A binder for this cytochrome c from a Saprospiraceae bacterium had to grip a surface built largely of loops, where leucines and other nonpolar side chains lay among glutamates, serines and backbone polar groups. The chemical problem was to cover the greasy parts without crowding them or leaving polar groups stranded without partners. All structures and outcomes described here were computed, and no affinity was measured.

The target sequence was: MNKILSFIIVLSLLNSCNYVNYQQGQDLYKTNCATCHMPDGSGVNELYPSLNNLDQNSFNLSEMPCIIRNGLGNELSLIQMSGLEHLSEVEINNIVNYVLNDMNNLSLEFTIQQTEETLKDCSE

The starting binder, a 117-residue nanobody, was: QVQLQESGGGLVEAGGSLRLSCLGSGLISRIVVMGWFRQAPGKEREFVASIAIGSGGTNYADSVKGRFTISRDNAKNTVYLQMSSLKPEDTAVYYCAGSNSLGNQVWGQGTQVTVSS

Folding the sequences together gives this model.
């Protein structure tokens, strides 16, 4: 009796670990991104572009990890964003999935491995 | 595809004024910021001024603040750079640029501004 009940409890916890949860990405977004892009991703004055109106066709979404790590633009760019070089690959992955899939509902999940591979090959 | 065409460059005496124009065509609805850069002989290209297309918010390099004014006529898809109190060090090729929200940027071909002393 107790052994069967304990096994069921462990199985339930394993199922909970498979649940996709964007809360960690949302918290990281709030801490690292929302000051410029707003909590809802609406942006400010085109200088901090909206992040809540992305679609699959008008943006190279695979570049997002590099934009977060290294920033965007240089002294010849009209739009510039400072990089967040202190964020780990896992933290960047959480932000990417929050923005794409919770904020924009695109269903384009990035695995940690995909994010790591992208970060190895960032172009300036 | 966005295309930018500058006009209004020329020769002007120090202390004078000149107005540059940048006409946008093609897929310009995706452009959210436009602006001007310049490149003097033997120097690197540098930022001059920018304007956010929707809000009209502006930004200027310190070297031109108070002398140059950027503006836009949305109906004509044109951005202007009004240059006043021109100095010989303002001599450069002036380039228009436009960027979408993802930082993809296009350039015009440039217009020469020469300020004589």
């Amino acid at each position: 009796m107790n052994k069967i009940l304990s096994f069921i409890i462990v199985l339930s916890l394993l199922n909970s670990c498979n649940y996709v949860n964007y809360q960690q990405g949302q918290d990281l977004y709030k801490t690292n991104c929302a000051t410029c892009h707003m909590p809802d991703g609406s942006g400010v004055n085109e200088l901090y572009p909206s992040l809540n109106n992305l679609d699959q066709n008008s943006f190279n979404l695979s570049e997002m990890p590099c934009i977060i790590r290294n920033g965007l633009g240089n002294e010849l760019s009209l739009i510039q964003m400072s990089g967040l070089e202190h964020l780990s690959e896992v933290e960047i992955n959480n932000i990417v999935n929050y923005v794409l899939n919770d904020m924009n509902n695109l269903s384009l999940e990035f695995t940690i491995q995909q994010t790591e591979e992208t970060l190895k090959d960032c172009s300036e | 595809q966005v295309q930018l065409q500058e006009s209004g460059g020329g020769l002007v005496e120090a202390g004078g004024s000149l107005r540059l124009s940048c006409l946008g065509s093609g897929l310009i609805s995706r452009i959210v910021v436009m602006g001007w850069f310049r490149q003097a002989p033997g120097k690197e290209r540098e930022f001059v001024a920018s304007i956010a297309i929707g809000s009209g918010g502006t930004n200027y390099a310190d070297s031109v603040k108070g002398r140059f004014t950027i503006s836009r006529d949305n109906a004509k898809n044109t951005v202007y750079l009004q240059m006043s109190s021109l100095k010989p060090e303002d001599t450069a090729v002036y380039y228009c640029a436009g960027s979408n929200s993802l930082g993809n940027q296009v350039w015009g071909q440039g217009t020469q501004v020469t300020v004589s002393s």

Residues were numbered sequentially along each chain, not by an antibody scheme. Each mutant was built on the baseline, the best design up to that point.

## Mutant 1: S99F, L102W

In the binder's CDR3, Ser99 lay against target Leu78 and Ile79, and Leu102 against target Phe59. Scored against the starting design, the mutant was predicted to bind far worse. No reliable pose emerged. Two large rings may have exceeded the available room, but their effects could not be separated.

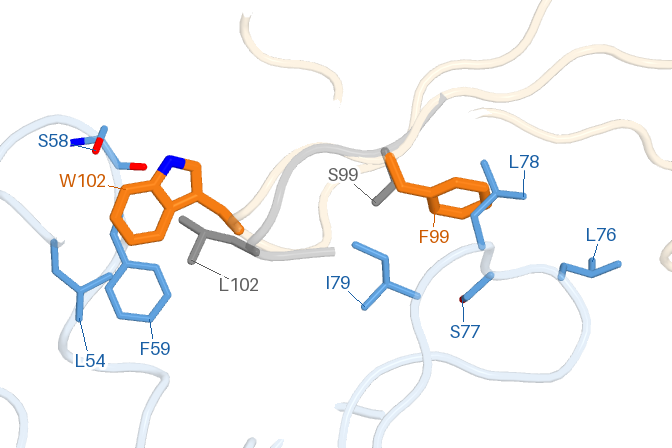
S99F and L102W are laid onto the earlier pose near target Phe59, Leu78 and Ile79, with old side chains gray, new ones orange and target residues blue. In every panel, a dashed line is a polar contact in that particular model; the text goes by what most predictions agree on, which may be fewer bonds.

## Mutant 2: L102F, N104H

Binder Leu102 touched target Phe59, while Asn104, also in CDR3, had no steady partner. The mutant was predicted to bind more tightly and became the baseline. Phe102 kept the Phe59 contact and reached target Ile67, and His104 formed a hydrogen bond to target Glu63. A broader nonpolar contact and a partner for the carboxylate could both have contributed.

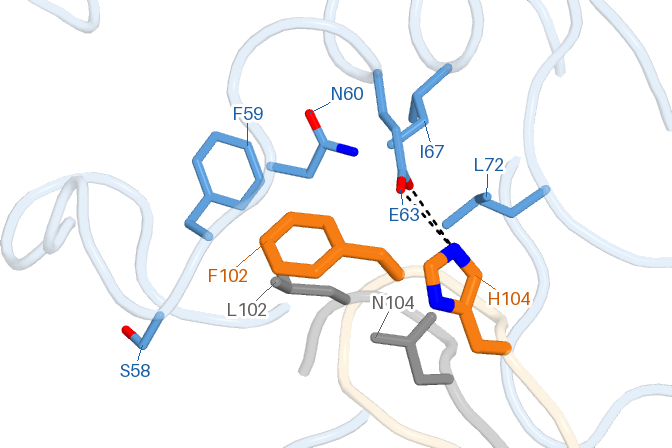
L102F and N104H are shown with target Phe59, Glu63 and Ile67.

## Mutant 3: V32Y, A52Y, Q105I

Binder Val32 in CDR1 had no steady contact, Ala52 in CDR2 met target Glu46, and Gln105 in CDR3 hydrogen-bonded to the backbone of target Leu76 and Leu78. Predicted affinity declined steeply, and the complex could not be modelled with confidence. Isoleucine cannot make glutamine's side-chain hydrogen bonds, although either tyrosine might also have interfered.

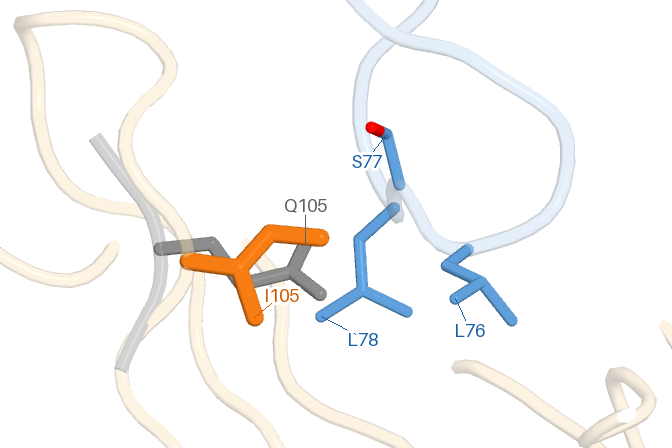
Q105I is laid onto the earlier pose beside target Leu76, Ser77 and Leu78.

## Mutant 4: G35F, S55N, S101L

Binder Gly35 in CDR1 grazed target Leu78, Ser55 in CDR2 grazed Asn45 and Glu46, and Ser101 in CDR3 rested on Pro49. Relative to the baseline, the replacements made the modelled interaction much weaker. With no dependable pose, the cause was uncertain, though a ring in place of glycine near Leu78 was a plausible obstruction.

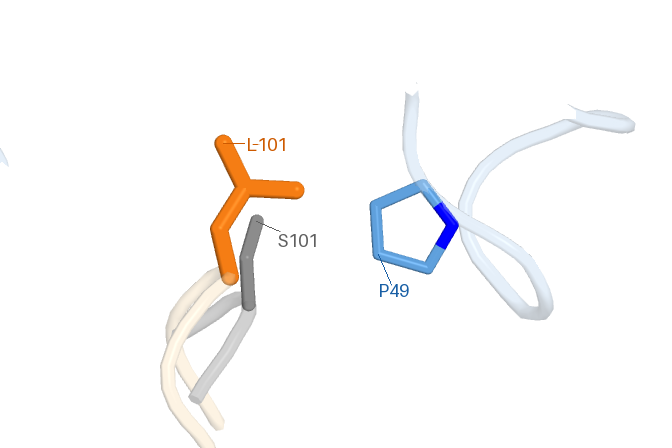
S101L is laid onto the earlier pose next to target Pro49.

## Mutant 5: V33L, F102M, G103L

Binder Val33 in CDR1 contacted target Glu46, Leu78 and Ile79, Phe102 contacted Phe59 and Ile67, and Gly103 brushed Leu72. The computed effect was unfavorable for binding, and the binder's placement was uncertain. All three new side chains were nonpolar, suggesting that hydrophobicity without the appropriate shape was insufficient.

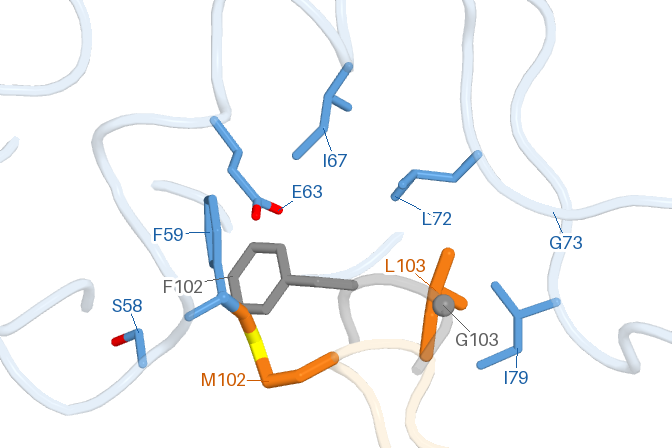
F102M and G103L are shown with target Phe59, Ile67 and Leu72.

## Mutant 6: A52H, S55N, S99M

Binder Ala52 lay against target Glu46, Ser55 skimmed Asn45 and Glu46, and Ser99 met Leu78. Binding was judged far worse in the prediction, which gave no trustworthy pose. Each replacement added volume where a small residue already approached the target, so crowding was a reasonable guess.

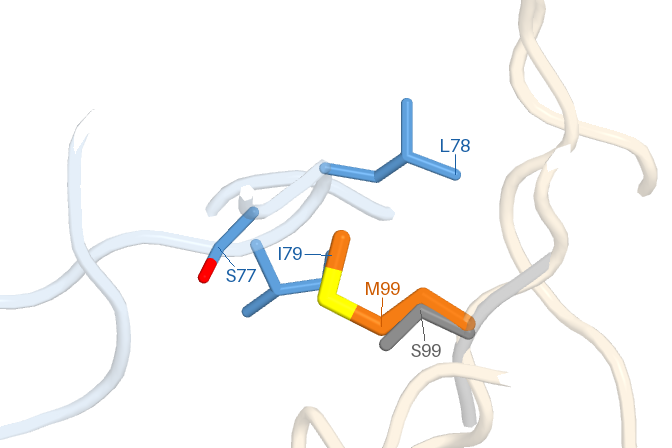
S99M is laid onto the earlier pose beside target Ser77, Leu78 and Ile79.

## Mutant 7: S99E, F102L

Binder Ser99 touched target Leu78, and Phe102 touched Phe59 and Ile67. This mutant was expected to bind more loosely. Leu102 kept both partners, Glu99 hydrogen-bonded to the backbone of Leu78 and Ile79, and framework Phe47 gained contact with Leu78. However, binder Gln105 lost its hold on Leu78, and Trp107 left Leu76. The new bonds may not have repaid these losses and the cost of placing a charge among nonpolar side chains.

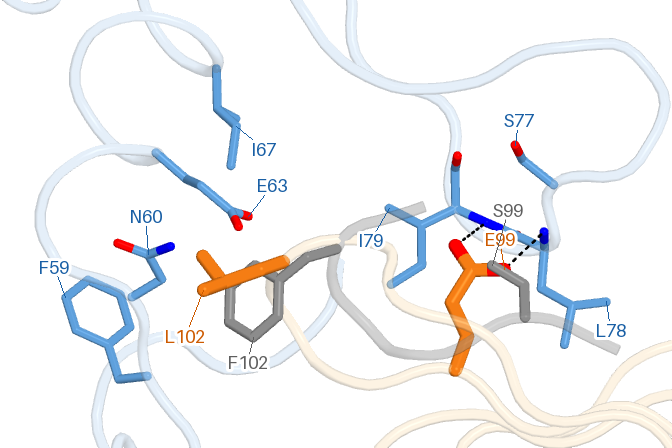
S99E and F102L are shown with target Phe59, Ile67, Leu78 and Ile79.

## Mutant 8: G35N, A97L

Binder Gly35 lay at the edge of target Leu78, and Ala97 in CDR3 sat against the same residue. Predicted affinity fell sharply, and no convincing complex was obtained. These two small residues may have formed a recess for Leu78 that larger side chains would fill.

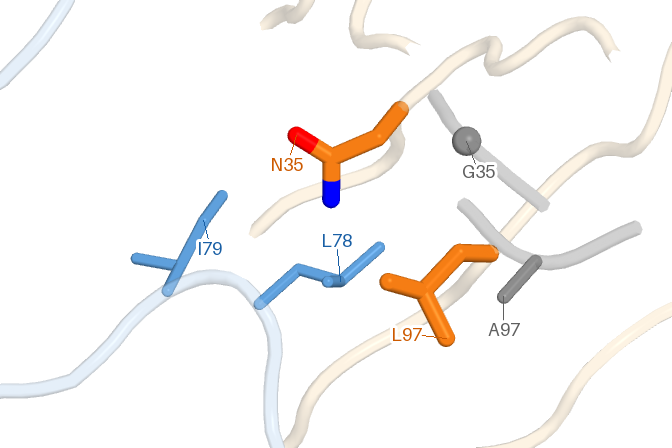
G35N and A97L are shown with target Leu78 and Ile79.

## Mutant 9: G98Y, F102D, G103A

In CDR3, Gly98 grazed target Leu78, Phe102 covered Phe59 and Ile67, and Gly103 grazed Leu72. The modelled interaction became weaker than the baseline's. Tyr98 added little, and Ala103 met Leu72 and Ile79. Asp102 retained only Phe59, and binder His104 lost its bond to Glu63. A carboxylate probably suited neither this nonpolar patch nor the nearby target glutamate.

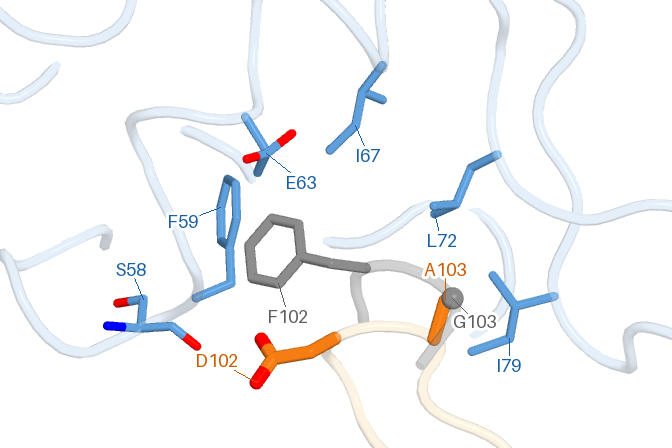
F102D and G103A are shown with target Phe59, Glu63, Ile67, Leu72 and Ile79.

## Mutant 10: N100R, F102W, G103I

In CDR3, Asn100 lightly touched target Ile79, Phe102 lay on Phe59 and Ile67, and Gly103 brushed Leu72. The predicted effect on binding was unfavorable, with no well-defined pose. Every replacement of Gly103 had accompanied a decline, perhaps because the loop needed glycine's flexibility, but position 102 had changed each time too.

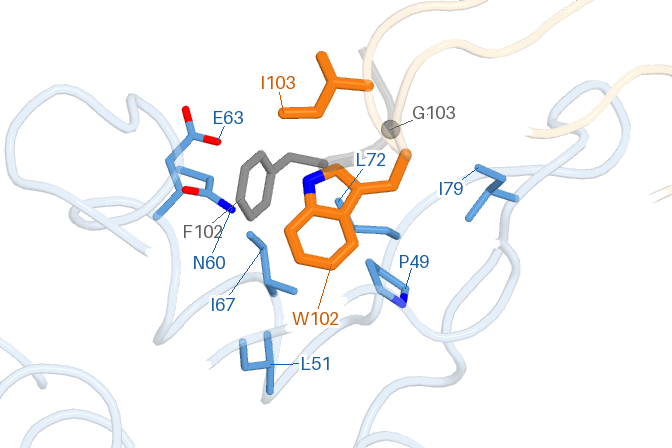
F102W and G103I are shown with target Glu63, Ile67, Leu72 and Ile79.

## Mutant 11: R30N, G98I

Binder Arg30 in CDR1 made only glancing contact with target Asn57 and Ser58, as did Gly98 with Leu78. Computed binding was judged about equivalent, and the baseline was retained. Asn30 hydrogen-bonded to Ser58, while Ile98 remained marginal. An exposed hydrogen bond competes with water, which may explain the lack of gain.

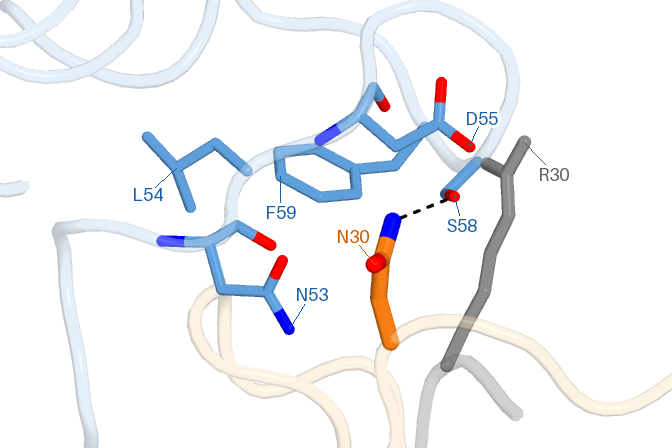
R30N is shown near target Asp55, Ser58 and Phe59, with the old binder laid onto the new pose.

## Mutant 12: R30I, S101L, F102L

Binder Arg30 skimmed target Asn57 and Ser58, Ser101 met Pro49, and Phe102 met Phe59 and Ile67. The mutant was predicted to bind much like the baseline and was not kept. Ile30 contacted Ser58 and Phe59, Leu101 extended to Leu51 and Leu54, and Leu102 added Asn60 and Glu63. Binder Asn59 also gained a backbone hydrogen bond with Glu46. The richer contacts did not explain the unchanged outcome, but leucine could evidently be accommodated at 101.

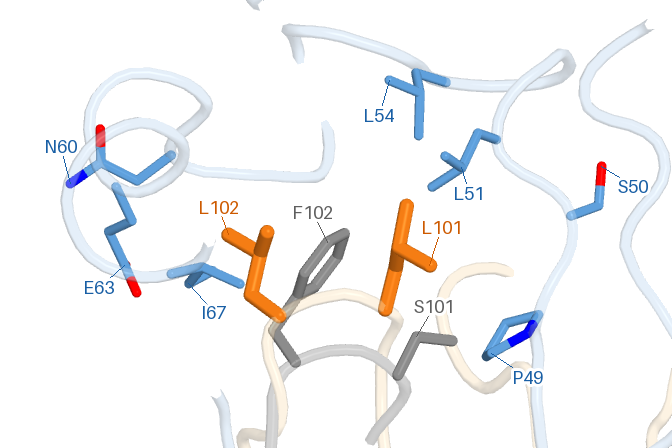
S101L and F102L are shown with target Pro49, Leu51, Leu54, Glu63 and Ile67.

## Mutant 13: S99P, Q105D

Binder Ser99 touched target Leu78, and Gln105 bonded to the backbone of Leu76 and Leu78. Expected affinity dropped greatly, and the pose was unresolved. Proline may have distorted CDR3, while aspartate is shorter than glutamine and lacks its hydrogen-bond donor.

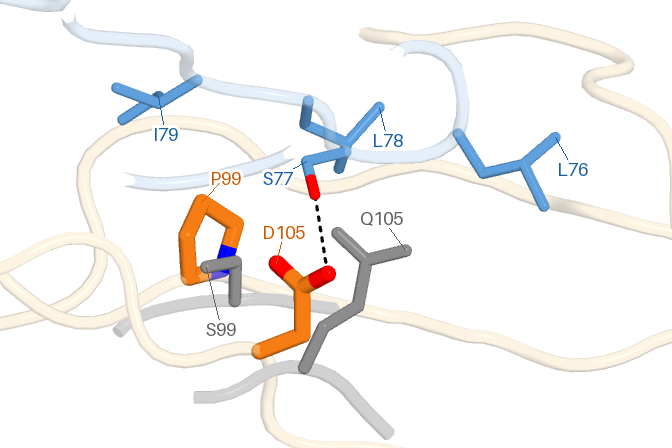
S99P and Q105D are shown with target Leu76, Ser77, Leu78 and Ile79.

## Mutant 14: G98M, S99L, S101L

Binder Gly98 grazed target Leu78, Ser99 lay against it, and Ser101 rested on Pro49. The replacements made the predicted interaction far weaker, leaving no credible pose. Since Ile98 and Leu101 had been tolerated in other combinations, the enlargement of Ser99 was the likeliest cause.

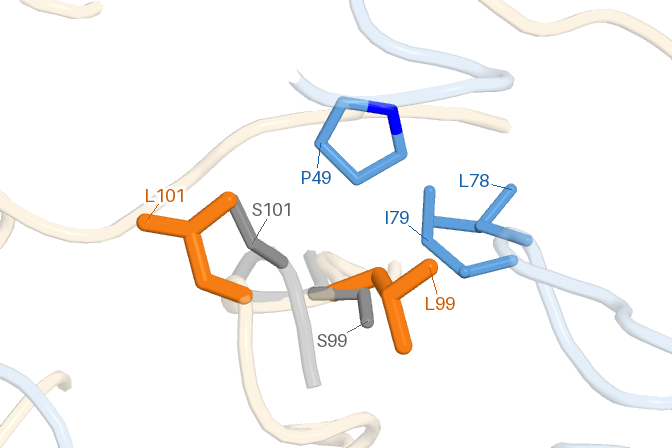
S99L and S101L are laid onto the earlier pose near target Pro49, Leu78 and Ile79.

## Mutant 15: R30V, V32F, G56N

Binder Arg30 brushed target Asn57 and Ser58, while Val32 and the CDR2 residue Gly56 had no steady partners. The computed effect was strongly favorable, and this mutant became the baseline. Phe32 spanned target Asn45, Glu46, Pro49 and Ile79, Val30 met Ser58, and Asn56 remained unengaged. Elsewhere, binder Ser55 settled against Asn45, and Phe102 gained Leu61 and Glu63.

The new ring probably filled unused space between target loops, although it was never tested alone. The similar Tyr32 of mutant 3 might have been undone by its hydroxyl or by the accompanying replacements.

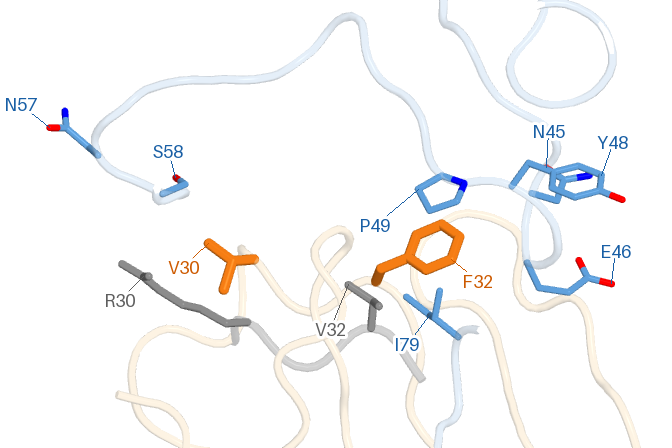
R30V and V32F are shown with target Asn45, Glu46, Pro49, Ser58 and Ile79.

## Mutant 16: G57I, S99E

Binder Gly57 in CDR2 grazed target Glu46, and Ser99 touched Leu78 and Ile79. Against the new baseline, predicted binding was judged far worse. Ile57 contacted Glu46 and Leu47, and Glu99 again bonded to the backbone of Leu78 and Ile79. Binder Ser55 shifted from Asn45 to Glu46, Val30 left Ser58, and Ala97 left Leu78. As in mutant 7, glutamate may have disturbed the fit around Leu78, though Ile57 could have shared the blame.

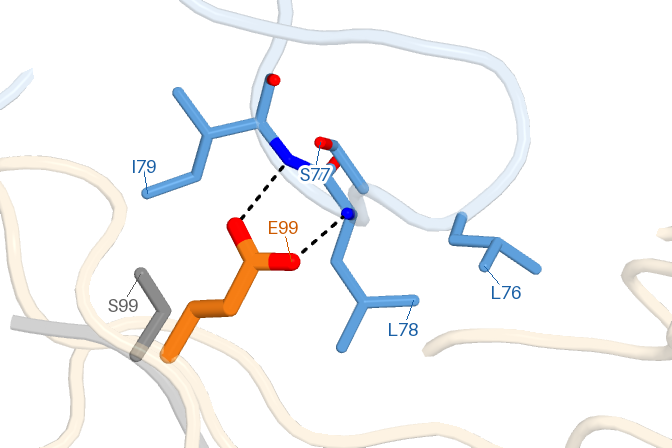
S99E is shown with target Leu76, Ser77, Leu78 and Ile79.

## Mutant 17: I53S, S55G, S101M

Binder Ile53 in CDR2 had no steady contact, Ser55 touched target Asn45, and Ser101 touched Pro49 and Phe59. The mutant was predicted to bind more tightly and was carried forward. Met101 added Leu54 to those partners, Ser53 grazed Glu46, and binder Gly55, Asn56 and Gly57 all gained backbone hydrogen bonds with Glu46. Contacts from binder Val30 to Ser58, Gln105 to Ser77 and Trp107 to Leu76 lapsed. A more pliable CDR2 and better nonpolar coverage by methionine plausibly outweighed these losses.

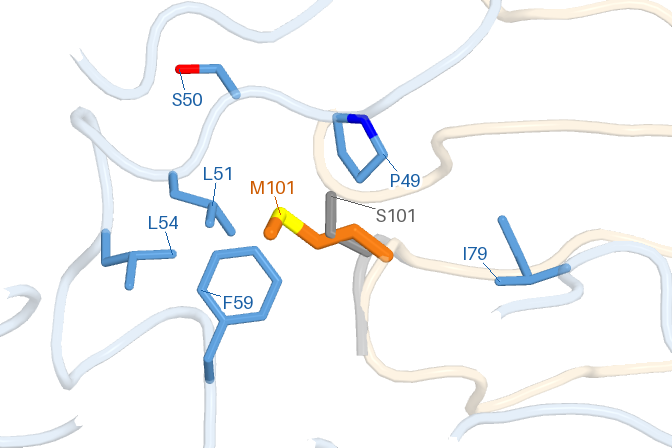
S101M is shown with target Pro49, Leu54 and Phe59.

## What the predictions favored

The best design was mutant 17, which carried R30V, V32F, I53S, S55G, G56N, S101M, L102F and N104H. Its interface was modelled with confidence, and it was predicted to bind far better than the starting design.

Its sequence was: QVQLQESGGGLVEAGGSLRLSCLGSGLISVIFVMGWFRQAPGKEREFVASIASGGNGTNYADSVKGRFTISRDNAKNTVYLQMSSLKPEDTAVYYCAGSNMFGHQVWGQGTQVTVSS

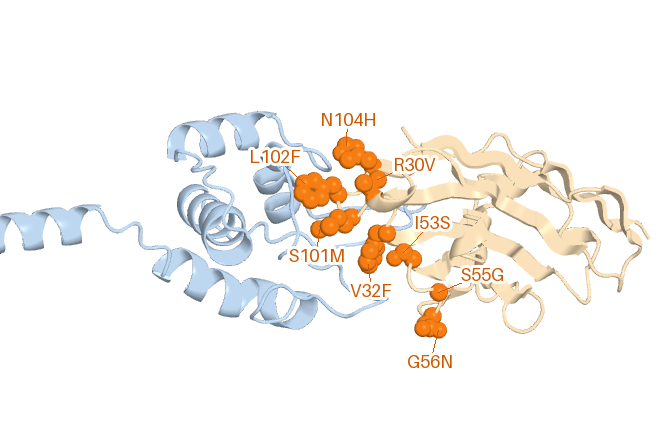
The whole final complex is shown with the target pale blue, the binder pale orange and side chains that differ from the start as orange spheres.

The predictions favored large nonpolar side chains at three binder positions: Phe32 against target Pro49 and Ile79, Met101 against Pro49, Leu54 and Phe59, and Phe102 against Phe59, Leu61, Met64 and Ile67. Polar groups were favored where they had defined partners, with His104 at target Glu63, Gln105 at the backbone of Leu76 and Leu78, and the glycine-rich CDR2 backbone from 54 to 57 at Glu46.

Around target Leu78, the models favored keeping the small Gly35, Ala97 and Ser99, alongside the nonpolar Val33, Phe37 and Phe47. Because replacements always came in groups, the warnings remained inferences. The strongest was against replacing Ser99, which always accompanied weaker predicted binding. The predictions also discouraged added bulk at 35, 52, 97 and 103, a negative charge at 102, and the loss of the Gln105 amide.